# Mutating a minibinder against NAC domain-containing protein 19

The target was the NAC domain of NAC domain-containing protein 19 from Arabidopsis thaliana.

Target sequence: LPPGFRFYPTDEELMVQYLCRKAAGYDFSLQLIAEIDLYKFDPWVLPNKALFGEKEWYFFSPRDRKYPNGSRPNRVAGSGYWKATGTDKIISTEGQRVGIKKALVFYIGKAPKGTKTNWIMHEYRLIEPSRRNGSTKLDDWVLCRIYKK

Starting binder: SPDRKLLRLIEQRVRLPDGSERIVRITVTEERDEDGNIIISARLVISDLSGNSLFNIVLEAGRDDQLRAIRYLIQMAKELLRLNYGVDVEIKI

Predicted starting complex, target first:
Amino acid sequence: LPPGFRFYPTDEELMVQYLCRKAAGYDFSLQLIAEIDLYKFDPWVLPNKALFGEKEWYFFSPRDRKYPNGSRPNRVAGSGYWKATGTDKIISTEGQRVGIKKALVFYIGKAPKGTKTNWIMHEYRLIEPSRRNGSTKLDDWVLCRIYKK
Amino acid sequence: SPDRKLLRLIEQRVRLPDGSERIVRITVTEERDEDGNIIISARLVISDLSGNSLFNIVLEAGRDDQLRAIRYLIQMAKELLRLNYGVDVEIKI
Repeated sequence: LPPGFRFYPTDEELMVQYLCRKAAGYDFSLQLIAEIDLYKFDPWVLPNKALFGEKEWYFFSPRDRKYPNGSRPNRVAGSGYWKATGTDKIISTEGQRVGIKKALVFYIGKAPKGTKTNWIMHEYRLIEPSRRNGSTKLDDWVLCRIYKK
Repeated sequence: SPDRKLLRLIEQRVRLPDGSERIVRITVTEERDEDGNIIISARLVISDLSGNSLFNIVLEAGRDDQLRAIRYLIQMAKELLRLNYGVDVEIKI
């Protein structure tokens, strides 16, 4: 990405233009958002795994099949865990609810006694997968924006 | 929104080897942030004739970077069309 330009889609754009397309199986070369199981890594190694970014990084990560609604209280990753913070936000397009945005903070150590870090994740997931196909593959991915506060 | 102004629209149809077509659209809009600074948003969309978006990217840039952003998005569109469809196109400003 050339100097002076910033990739900064809105929440609606991330949900509709990126996550919905991923769930529908569209494959268009020159992807902007890398695929990674981000829960296998500490957050400070994630910037090197992203396709671009200096202060924020984007990933598609497999959806947690044990907690498909994103209700997992503590999500172990690397040397610590992600903990949800604040209130989930409903994302809508043209008056229709399409997904949920969740904010999480990374803690080093074991829950619940971990040490809070400045690493933030915004997780985007679809709330109602397309029922036209009946396929659970439409729910296989979440989109995550990672940054250090 | 009344706070957004369309500054530029480049739109071009591209015929693919199988006879189908794609629309390449590049738009540049202007808006002001809360401090009154001018923000330029440059967007590339590649779609089919039914209006389905196949690729979308938005870049935020400074007010003096409009032409540079357009040239970058044109090159990105050309690369995407070459990689996905095997076509080389000229996209004119």

Every structure and binding effect described here was predicted by computation, not measured.

## V58P

After V58P, predicted affinity was higher than for the starting design. On the binder's fourth strand, Val58 had rested against target Tyr8 and Pro9. Proline kept both contacts, reached target Phe7 and Glu13, and formed a backbone hydrogen bond with Tyr8. Its ring may have held the strand in a shape suited to this target loop. The mutation was carried forward.

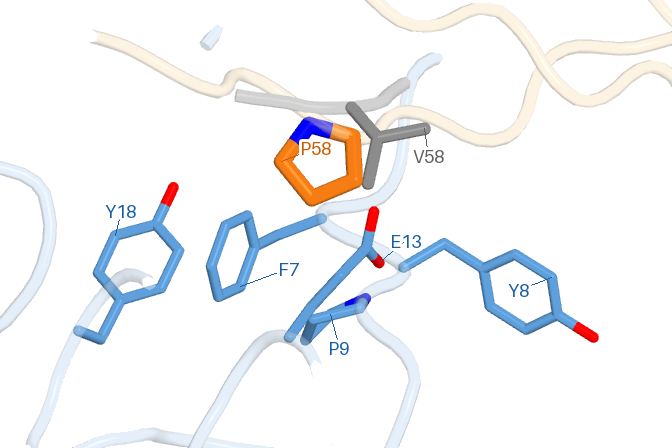
V58P near target Phe7, Tyr8, Pro9 and Glu13, with the old side chain gray, the new one orange and target residues blue. Throughout, dashed lines are the polar contacts of just the one model drawn; the text follows the consensus of the predictions, so the two can differ.

## E79L

With E79L, the modelled interface was about as good as that of the best design so far. Glu79, on the binder's first helix, had only grazed target Leu30. Leucine packed against it, but binder Ser53 lost a hydrogen bond to target Arg21, perhaps offsetting the gain. Glu79 stayed.

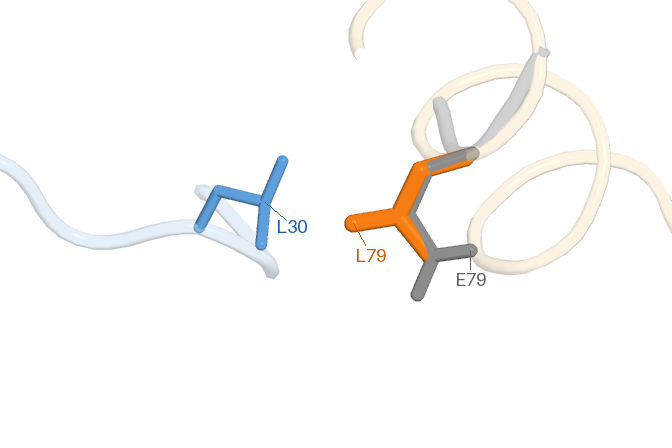
E79L beside target Leu30.

## Y72I

Y72I brought a steep decline in predicted affinity. On the binder's helix, Tyr72 had covered target Leu1, Pro2 and Phe5. The isoleucine variant could not be placed reliably on the target, leaving no new contacts to explain the loss. It was dropped.

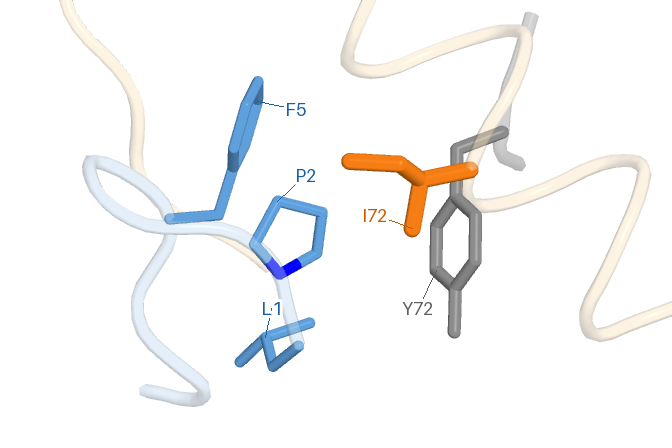
Y72I with target Leu1, Pro2 and Phe5.

## N84H

Swapped into the best design so far, N84H impaired predicted binding. Asn84 on the binder's helix had hydrogen-bonded to target Ser29, whereas histidine leaned on target Phe28. Binder Leu80 also lost contact with target Leu30. The smaller amide may have fitted this loop better, and it was retained.

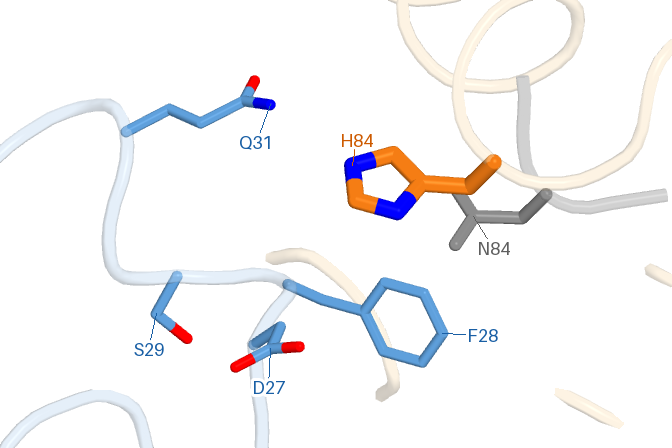
N84H near target Asp27, Phe28, Ser29 and Gln31.

## P58V, A61V and Y72F

Together, P58V, A61V and Y72F appeared to leave predicted binding about the same. Val58 gave up target Phe7 and Glu13 but kept the backbone bond to Tyr8, so that bond did not require proline. Binder Val61 still met target Phe5, and Phe72 preserved the tyrosine's contacts. Opposing effects may have cancelled out, and the set was not adopted.

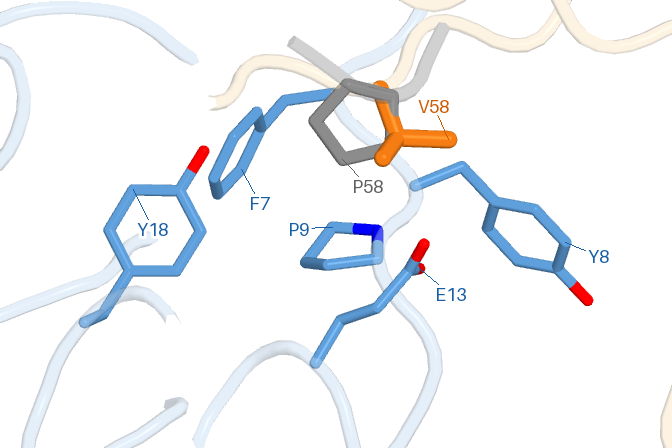
P58V near target Phe7, Tyr8, Pro9 and Glu13.

## P2E

After P2E, computed affinity was essentially unchanged. Neither proline nor glutamate at this binder loop position made lasting contact with the target, which probably explains the indifference. Proline stayed.

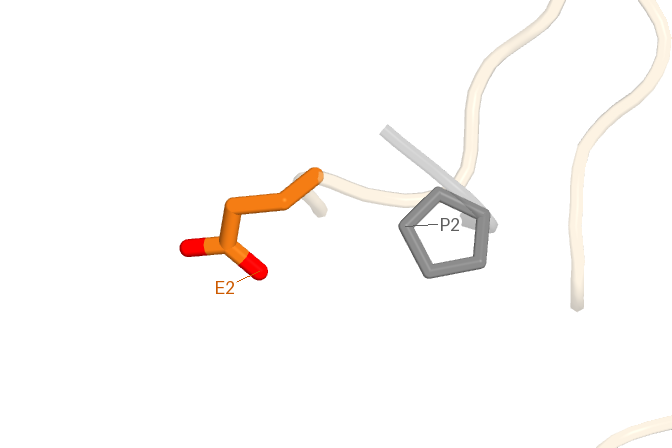
P2E with the old binder overlaid on the new pose and no target residue near enough to draw.

## L59D, R68F and Y72I

The predicted interface with L59D, R68F and Y72I was far worse than that of the best design so far. Binder Leu59 had lightly touched target Leu1 and the stretch from Phe5 to Tyr8, a largely hydrophobic setting likely to disfavor aspartate. Phenylalanine could not replace binder Arg68's hydrogen bond to the target Pro3 backbone. However, no reliable pose emerged, and Y72I alone had already been very costly, so the other two mutations could not be judged. All were discarded.

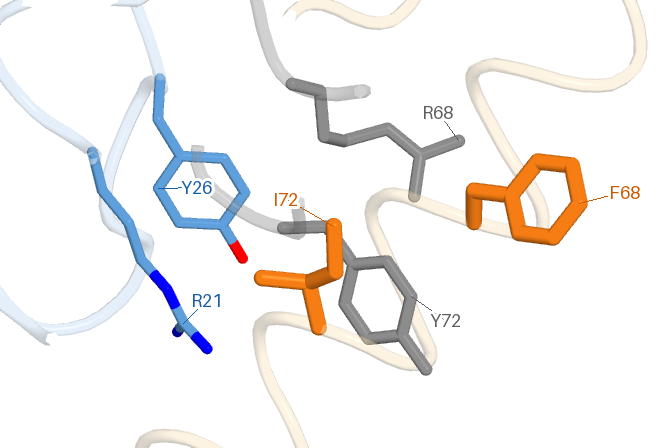
Y72I and R68F with target Arg21 and Tyr26, the old binder overlaid on the new pose.

## R68E

R68E marked a decline in predicted affinity. Glutamate at this helix position still lay against target Phe5 but lost the hydrogen bond to the Pro3 backbone. Arginine can donate to a backbone carbonyl and a carboxylate cannot, a plausible reason for the drop. Arg68 remained.

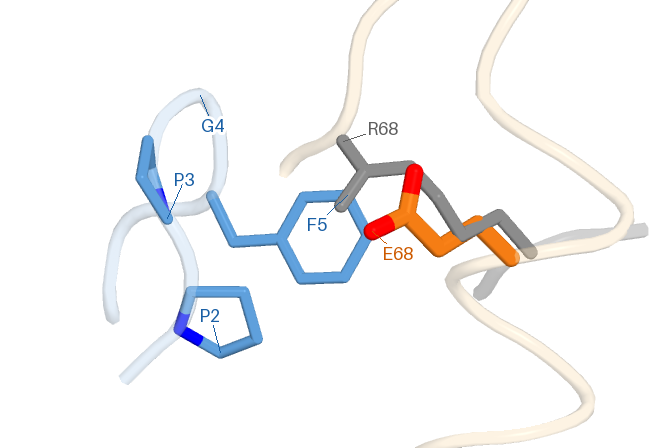
R68E near target Pro2, Pro3, Gly4 and Phe5.

## M76I

Introducing M76I did not noticeably alter predicted binding. Both methionine and isoleucine only brushed target Leu30 from the binder's helix, so the swap probably buried little extra surface. Met76 was kept.

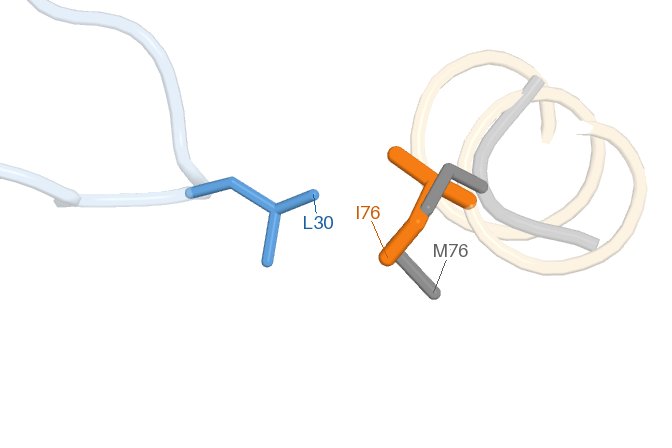
M76I beside target Leu30.

## N56L, Y72L and M76A

N56L, Y72L and M76A together appeared to weaken modelled binding. On the fourth strand, Leu56 replaced a hydrogen bond to target Glu13 with packing. On the helix, Leu72 no longer reached target Leu1, and Ala76 fell short of Leu30. Binder Ser53 also lost hydrogen bonds to target Gln17 and Arg21. No single mutation could be blamed, and none was kept.

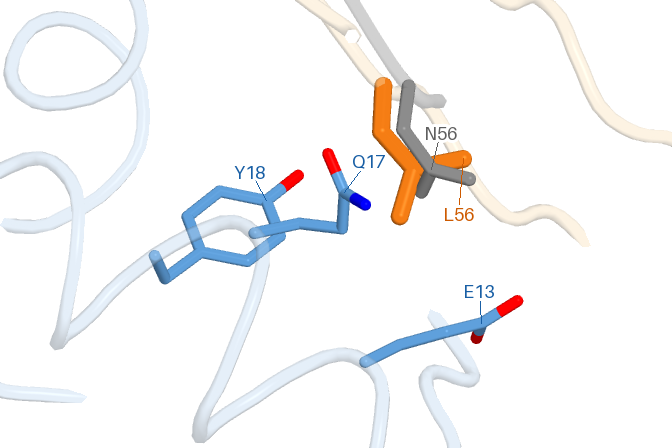
N56L near target Glu13, Gln17 and Tyr18.

## A61V

After A61V alone, predicted affinity rose. Alanine and valine both packed against target Phe5 from the fourth strand, so no new contact explained the gain. Valine's two extra methyl groups may have filled the space beside the ring more snugly. It joined V58P in the best design so far.

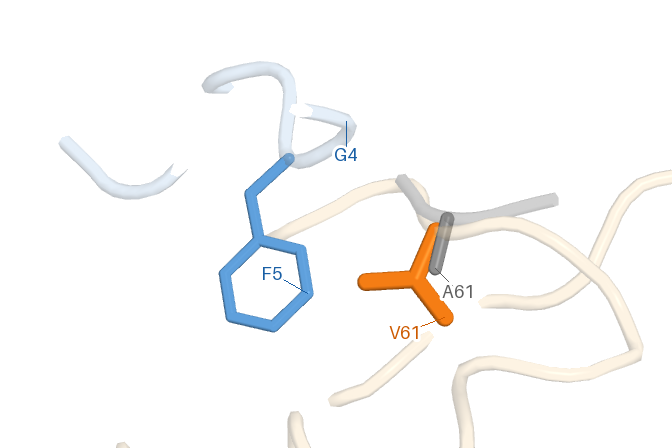
A61V beside target Gly4 and Phe5.

## N56F, E60Q and L80F

With N56F, E60Q and L80F, the modelled interface surpassed that of the best design so far. Binder Phe56 gave up asparagine's hydrogen bond to target Glu13 but lay across Glu13, Gln17 and Tyr18 on the target's helix. Binder Gln60 traded a salt bridge with target Arg6 for a hydrogen bond, keeping their backbone pairing. Binder Phe80 touched target Phe28 as well as Leu30.

Broader aromatic packing may have helped, though the three contributions were not separated. All three were carried forward.

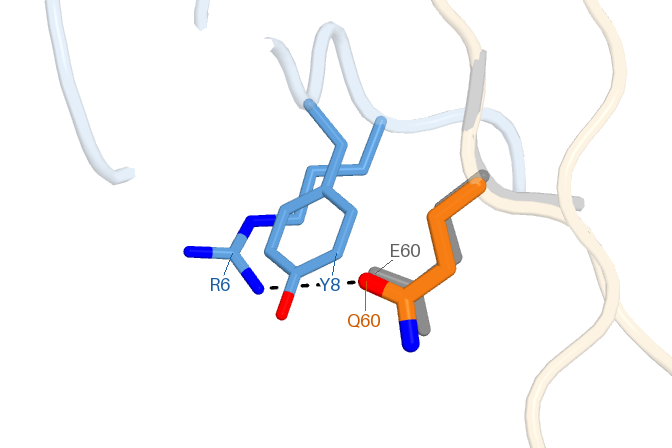
E60Q near target Arg6 and Tyr8.

## Y72F

Y72F produced no real departure in predicted affinity. Phenylalanine covered target Leu1, Pro2 and Phe5 as tyrosine had, suggesting that the hydroxyl added little. Tyr72 stayed.

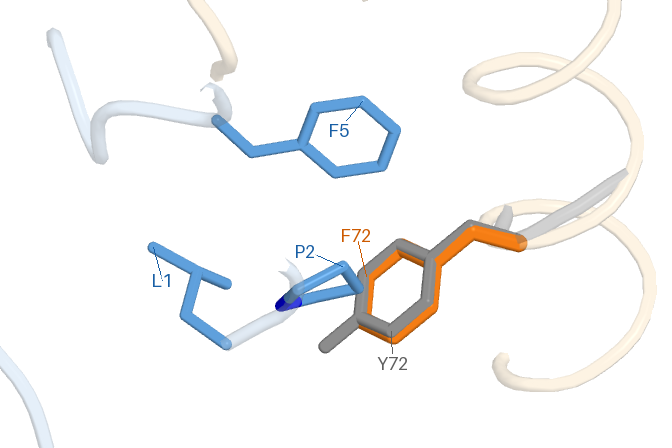
Y72F with target Leu1, Pro2 and Phe5.

## F55E, P58Y and A69T

Placed in the best design so far, F55E, P58Y and A69T sharply impaired predicted binding. On the fourth strand, Phe55 had packed against target Leu30 and Leu32, whereas glutamate barely reached that loop. Binder Tyr58 lost packing with target Phe7 and Tyr8 and met Glu13 and Gln17 instead. On the helix, Thr69 kept alanine's contact with target Phe5. A charge beside leucines and extra bulk at position 58 were both plausible causes. The set was rejected.

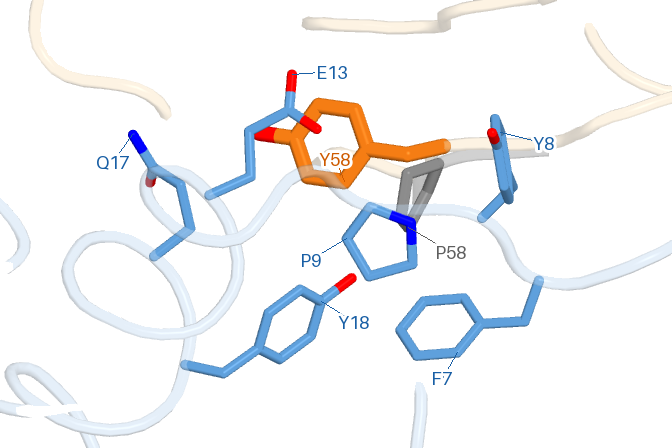
P58Y near target Phe7, Tyr8, Pro9, Glu13, Gln17 and Tyr18.

## Y72A

Y72A appeared to have little effect on predicted binding. Alanine kept contact with target Phe5 while losing Leu1 and Pro2, so the ring seemed dispensable here. The earlier Y72I result may therefore have reflected isoleucine's branching close to the helix backbone, or the different sequence around it. Tyr72 was retained.

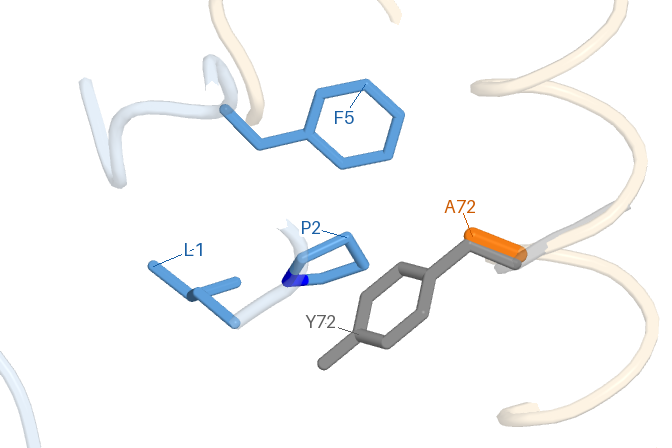
Y72A with target Leu1, Pro2 and Phe5.

## F55V, P58W and Q60M

After F55V, P58W and Q60M, predicted affinity was far lower. Binder Val55 lost target Leu30 and Leu32, and Trp58 lost the backbone bond to target Tyr8. Met60 kept its backbone pairing with target Arg6 but not glutamine's additional hydrogen bond. The strand's fit probably suffered at several points, and the variant was set aside.

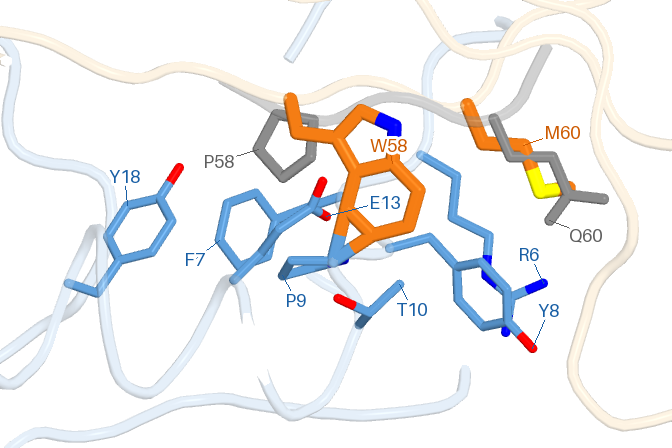
P58W and Q60M near target Arg6, Phe7, Tyr8, Pro9, Thr10 and Glu13.

## What the predictions favor

The best design overall carried N56F, V58P, E60Q, A61V and L80F. Its predicted binding was far better than the starting design's, and its interface was modelled with confidence.

Final binder: SPDRKLLRLIEQRVRLPDGSERIVRITVTEERDEDGNIIISARLVISDLSGNSLFFIPLQVGRDDQLRAIRYLIQMAKEFLRLNYGVDVEIKI

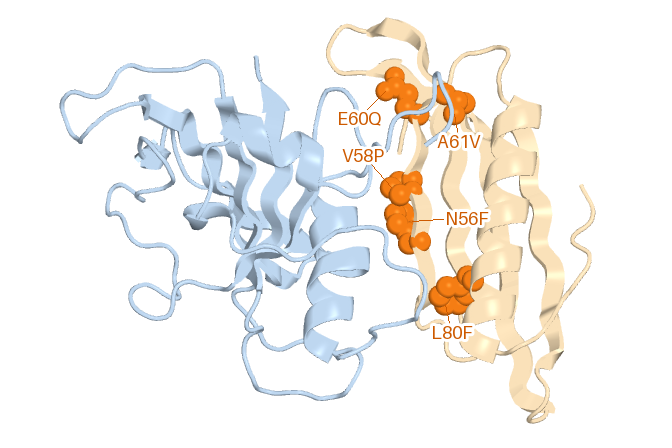
The final complex, with the target pale blue, the binder pale orange and the mutated side chains as orange spheres.

The predictions favor a binder strand that pairs with the backbone of target Arg6 and Tyr8, with compact proline at position 58 and glutamine or glutamate at 60. Around target Phe5, they favor valine at binder position 61 and a hydrogen-bonding arginine at 68. The best design placed phenylalanines at 55 and 80 against the target's hydrophobic Phe28, Leu30 and Leu32, and another at 56 against the target helix, although these positions were only varied in groups. Asparagine was preferred at 84, beside target Ser29.

Binder positions 2, 76 and 79 tolerated their single swaps, and 72 accepted phenylalanine or alanine. The predictions argue against isoleucine at 72, glutamate at 68 and histidine at 84, and against replacing Phe55 while putting a large aromatic residue at 58.